# Substitutions in a nanobody directed at RecX

The target is the bacterial regulatory protein RecX: MCQVSSKTPVSAWWKAQELLARRAHGTQELINKLRLRDFPPDEIDAAIKRLFEKGILDDEAFAERLTEELFSRRGYGFHAVLLRLRQKGLDFDLCHRVVKNFFMEIDNDEMSAAILRLVARRRAHEKDKNRLFAWLKRRGFRGDEITRALHDYEIE

The starting binder is a nanobody, numbered sequentially along its chain: EVQLVESGGGLVQAGGSLRLSCAASGFTFSLAFLYWYRQAPGKEREWVAAIAFGGDTNYADSVKGRFTISRDNSKNTVYLQMNSLKPEDTAVYYCNVIGRVRGYGGAEYWGQGTQVTVSS

All structures here are computer models, and all effects on binding are predicted from them rather than measured.

## Trial 1: Tyr104Phe and Gly106Pro

In the binder's CDR3, Tyr104 hydrogen-bonds to target Arg23, pairs backbones with Ala24, and lies against Phe62, Arg65, Leu66 and Glu69. Binder Gly106 makes a backbone hydrogen bond with target Arg22. It seems that these substitutions, placed in the starting design, are unfavorable to binding.

Phe104 keeps the four helical contacts, but all three hydrogen bonds disappear. Phenylalanine lacks a hydroxyl and proline a backbone NH, so either could contribute. The starting sequence remains the working design.

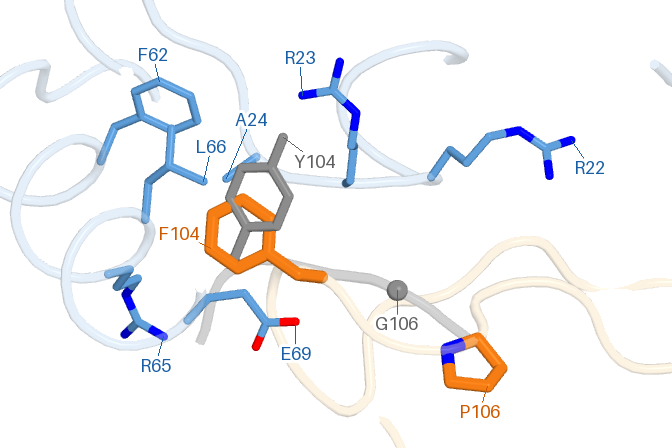
Tyr104Phe and Gly106Pro near target Arg22, Arg23, Ala24 and Phe62, with old side chains gray, new ones orange and target residues blue. Here and below, any dashes link polar atoms that lie close in one sampled model; a bond that most other predictions lack is treated as absent in the text.

## Trial 2: Phe53Asn and Ile98Gln

Binder Phe53, in CDR2, rests on target Gln17, Leu20 and Ile56, while Ile98, in CDR3, covers target Ala21 and Arg22. The pair is likely a major setback.

No reliable bound arrangement emerges. Replacing two hydrophobic side chains with amides may remove important nonpolar packing, though their effects cannot be separated.

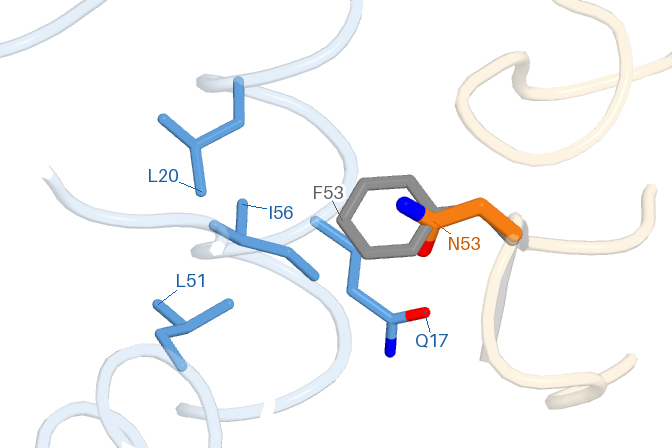
Phe53Asn, laid onto the earlier design's pose, with target Gln17, Leu20, Leu51 and Ile56.

## Trial 3: Phe33Leu and Tyr104Arg

Binder Phe33, in CDR1, touches target Trp14, Gln17, Glu18 and Ala21, while Tyr104 bridges the target's Arg23 loop and Phe62 helix. The change seems to do little to predicted binding and is not kept.

The binder shifts, Leu33 loses Trp14, and Arg104 finds no lasting partner. Binder Arg100 gains a hydrogen bond to the target's Arg23 backbone, while binder Asp56 loses one to Gln17. The contacts do not explain why so much loss is tolerated.

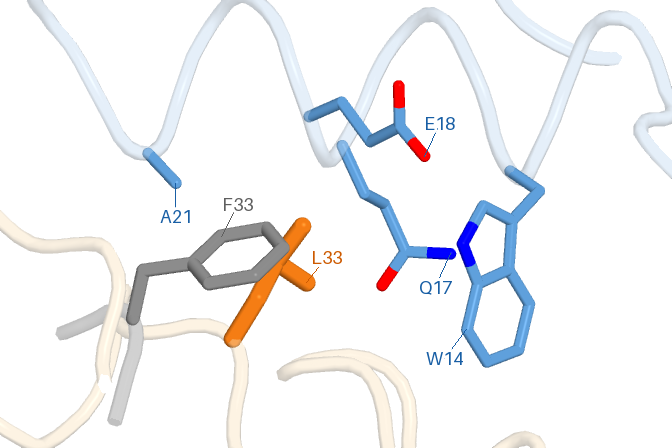
Phe33Leu with target Trp14, Gln17, Glu18 and Ala21.

## Trial 4: Phe53Tyr and Arg100Trp

Binder Phe53 occupies the target's Leu20 and Ile56 patch. Arg100, in CDR3, hydrogen-bonds to the backbone of target Leu20 and lies along Arg23 and Ala24, close to the like-charged Arg65. This variant is predicted to fall far short of the working design.

The model cannot place it convincingly. Tyrosine brings a hydroxyl to a largely nonpolar site, and rigid tryptophan may be unable to reproduce arginine's reach to the backbone.

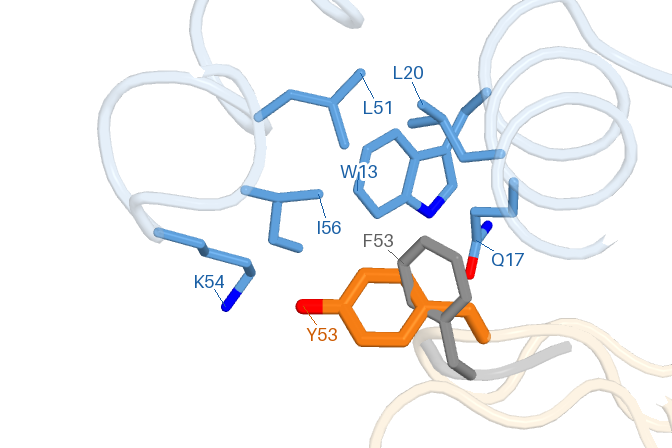
Phe53Tyr, laid onto the earlier design's pose, with target Gln17, Leu20 and Ile56 among its neighbors.

## Trial 5: Leu31Pro and Gly103Ala

Binder Leu31, in CDR1, contacts target Ile56, and Gly103, in CDR3, only grazes target Arg65. Bearing these substitutions, the binder is expected to bind much less strongly.

Its position on the target becomes uncertain. Both substitutions restrict the backbone, so altered loop shape is a plausible cause.

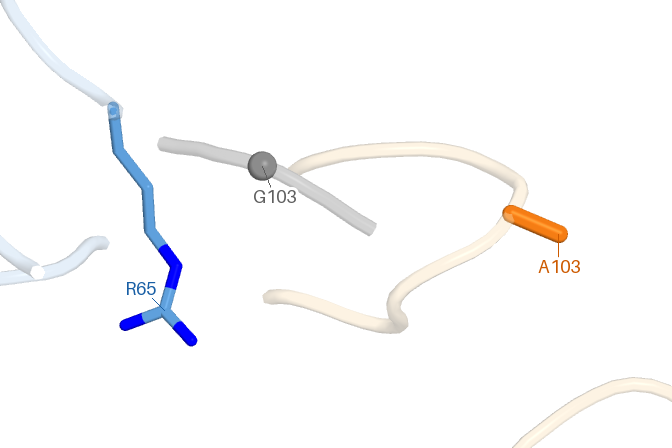
Gly103Ala, laid onto the earlier design's pose, beside target Arg65.

## Trial 6: Phe33Asn

The ring of binder Phe33 spans target Trp14, Gln17, Glu18 and Ala21. It seems that Phe33Asn is favorable to predicted binding, and it enters the working design.

Asn33 retains the Ala21 contact and hydrogen-bonds to the backbone of Gln17. A compact amide apparently suits this partly polar helix face better than a broad ring does.

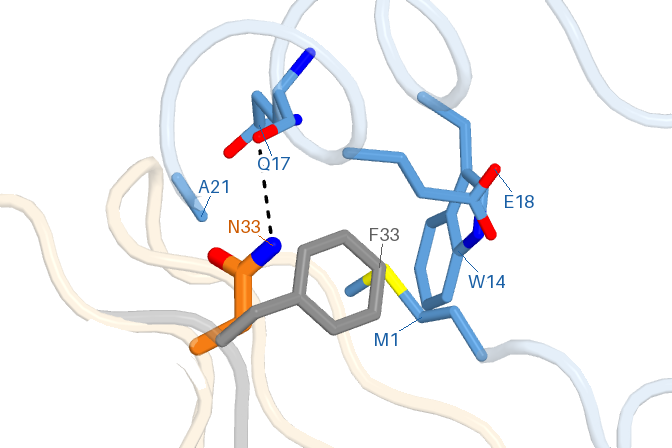
Phe33Asn with target Trp14, Gln17, Glu18 and Ala21.

## Trial 7: Arg102His and Gly105Ser

In CDR3, binder Arg102 sits near the equally positive target Arg73, and Gly105 brushes target Arg22 and Arg23. The pair is likely an improvement, and both substitutions are carried forward.

His102 packs against Arg73 and hydrogen-bonds to it, Ser105 hydrogen-bonds to target Glu69, and binder Tyr104 adds packing against Ala24. Mostly neutral histidine probably relieves repulsion, although serine may share the credit.

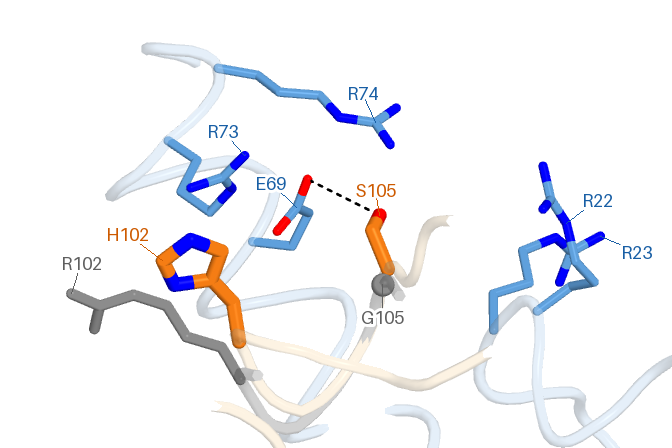
Arg102His and Gly105Ser with target Arg22, Arg23, Glu69, Arg73 and Arg74.

## Trial 8: Tyr104Arg

Binder Tyr104 now nestles among target Arg23, Ala24, Phe62, Arg65, Leu66 and Glu69, and pairs backbones with Ala24. The Tyr104Arg change seems to hurt predicted binding badly.

Arg104 holds no stable contact, and binder Ser105 loses its bond to Glu69. A flexible cation may fit poorly on a hydrophobic patch flanked by arginines, though trial 3 shows that the cost depends on context.

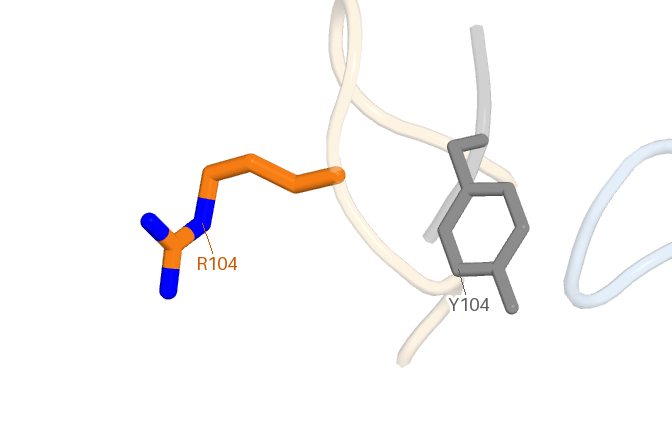
Tyr104Arg, with the old binder laid onto the new pose and no target residue near enough to draw.

## Trial 9: Ala52Leu and Tyr104Arg

Binder Ala52, in CDR2, lies against target Trp14 and Gln17, and Tyr104 occupies its site beside target Phe62. This variant is predicted to roughly match the working design, which stays unchanged.

Leu52 touches the same two residues. Arg104 gives up tyrosine's contacts and approaches the positive target Arg73, and the Ser105 bond is again lost. Comparison with trial 8 suggests that leucine compensates, but the contacts do not reveal how.

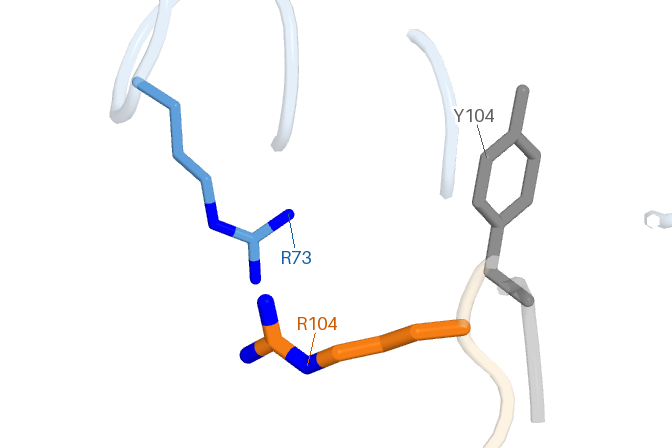
Tyr104Arg near target Arg73, with the old binder laid onto the new pose.

## Trial 10: Thr28Ile and Ala107Gly

Neither binder Thr28, in CDR1, nor Ala107, in CDR3, touches the target consistently. Bearing these substitutions, the binder is predicted to bind more strongly, and it becomes the working design.

The new residues also lack stable contacts, while binder Ser105 loses its bond to Glu69 and Tyr104 its packing against Ala24. The contacts leave the gain unexplained; an indirect effect on loop shape is possible.

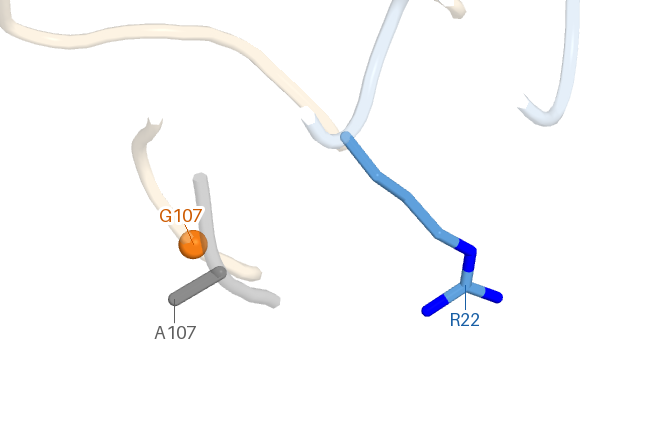
Ala107Gly with target Arg22.

## Trial 11: Ala52Leu and Gly99His

Binder Ala52 meets target Trp14 and Gln17, and Gly99, in CDR3, skims target Ala21. It seems that the pair, placed in the working design, is unfavorable to binding.

Both positions keep the same partners, so the contacts offer no explanation. Leu52 did no apparent harm in trial 9, which casts suspicion on His99 without isolating it.

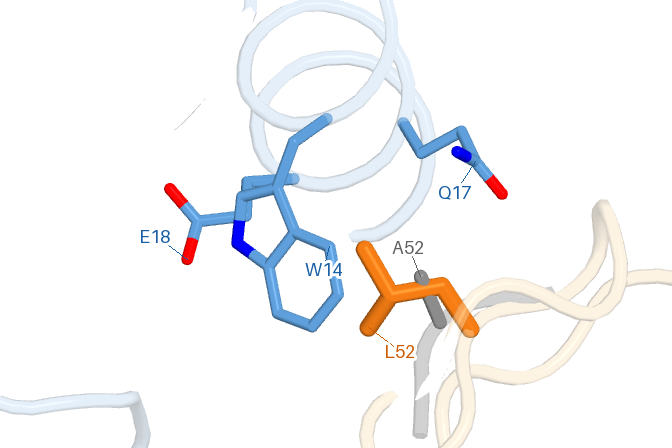
Ala52Leu with target Trp14, Gln17 and Glu18.

## Trial 12: Leu31Glu and Thr57Ser

Binder Leu31 leans on target Ile56, and Thr57, in CDR2, only just reaches target Trp14. The pair is likely a wash and is not adopted.

Both contacts persist. Binder Phe53 gains a backbone hydrogen bond to target Gln17 and packing against Leu51. Meanwhile, binder Asp56 loses its bond to Gln17, and Arg100 its hold on Leu20 and Ala24. These gains and losses may cancel.

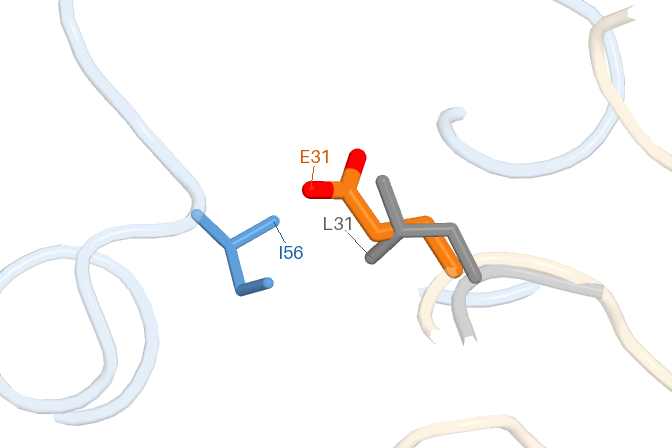
Leu31Glu beside target Ile56.

## Trial 13: Ile98Gln and Gly106Trp

Binder Ile98 packs against target Ala21 and Arg22, and Gly106 pairs backbones with that same arginine. The change seems to hurt predicted binding severely.

No dependable complex is obtained, as with the other Gln98 variant in trial 2. Lost hydrophobic packing could be responsible, as could tryptophan crowding a close backbone approach.

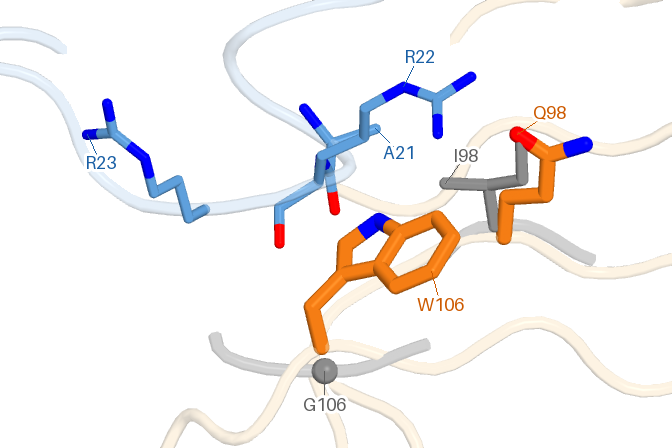
Ile98Gln and Gly106Trp, laid onto the earlier design's pose, with target Ala21, Arg22 and Arg23.

## Trial 14: Arg100Glu and Gly103Ala

Binder Arg100 bonds to the backbone of target Leu20 and lies over Arg23 and Ala24, near Arg65. Gly103 now makes a backbone hydrogen bond to target Arg65. This variant is predicted to underperform the working design by a wide margin.

Glu100 touches Arg23 and bonds to Ala24's backbone, but the Leu20 bond is gone and Ala103 loses its contact. The backbone bonds of binder Tyr104 and Gly106 also vanish. Any benefit from reversing the charge appears outweighed by disruption across CDR3.

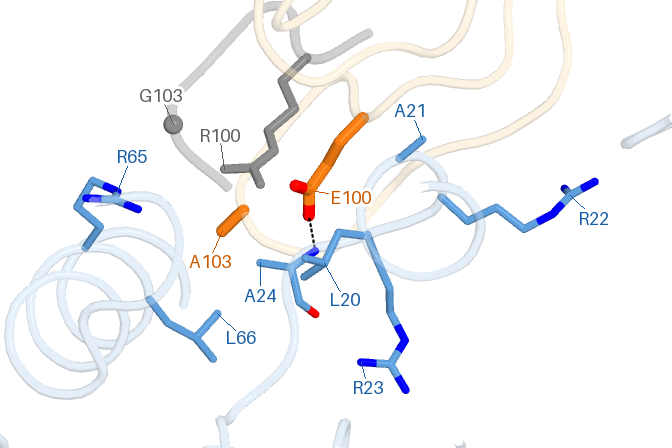
Arg100Glu and Gly103Ala with target Leu20 through Ala24, Arg65 and Leu66.

## Trial 15: Gly99Arg

Binder Gly99 makes only glancing contact with target Ala21. Bearing Gly99Arg, the binder is expected to bind far less strongly.

It has no well-defined placement on the target. Together with the His99 variant, this suggests that the position has little room for a large side chain or needs glycine's backbone freedom.

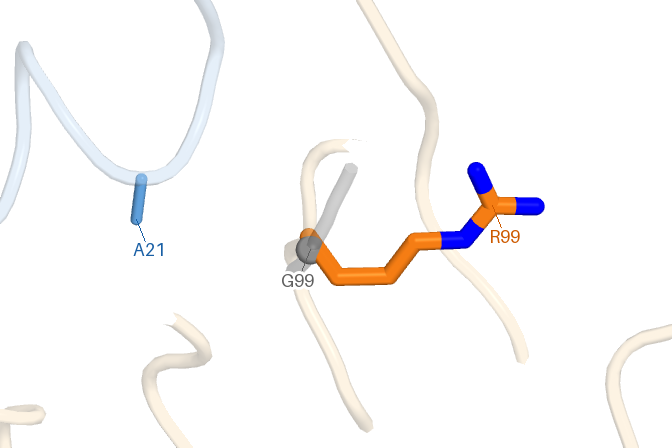
Gly99Arg, laid onto the earlier design's pose, beside target Ala21.

## What the predictions favor

The best design is the one from trial 10, carrying Thr28Ile, Phe33Asn, Arg102His, Gly105Ser and Ala107Gly. It is predicted to bind far better than the start, with moderate confidence in the modelled interface.

Final sequence: EVQLVESGGGLVQAGGSLRLSCAASGFIFSLANLYWYRQAPGKEREWVAAIAFGGDTNYADSVKGRFTISRDNSKNTVYLQMNSLKPEDTAVYYCNVIGRVHGYSGGEYWGQGTQVTVSS

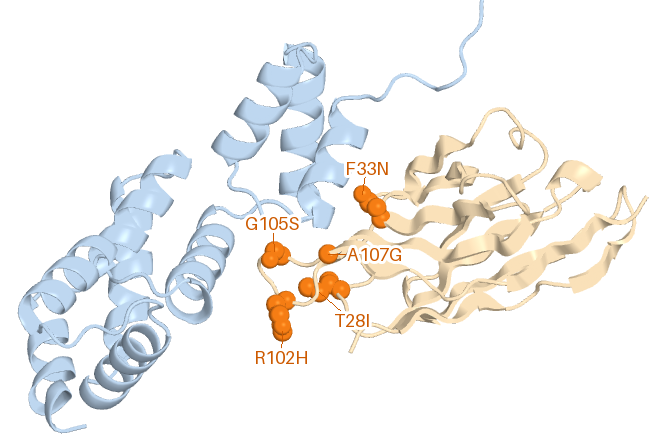
The final complex, with the target pale blue, the binder pale orange and side chains that differ from the start as orange spheres.

Along the target's Trp14 to Arg22 helix, the predictions favor hydrophobic side chains at binder positions 53 and 98 and a small amide at 33, the only gain traced to a single substitution. Binder Asp56 supplies hydrogen bonds to target Trp13 and Gln17, while Ala50, Ala52 and Asn58 surround Trp14.

In CDR3, they favor arginine at 100 to reach the target's Leu20 backbone, histidine at 102 opposite Arg73, and tyrosine at 104 against Phe62 and Leu66. Arg104 is tolerated only alongside other substitutions and never brings a gain.

Binder glycines 99, 103 and 106 are best retained, since every variant replacing one fares worse, although only position 99 is tested alone. The predictions argue against crowding these close approaches, stiffening the loops, or adding positive charge to CDR3 where it faces the target's arginines.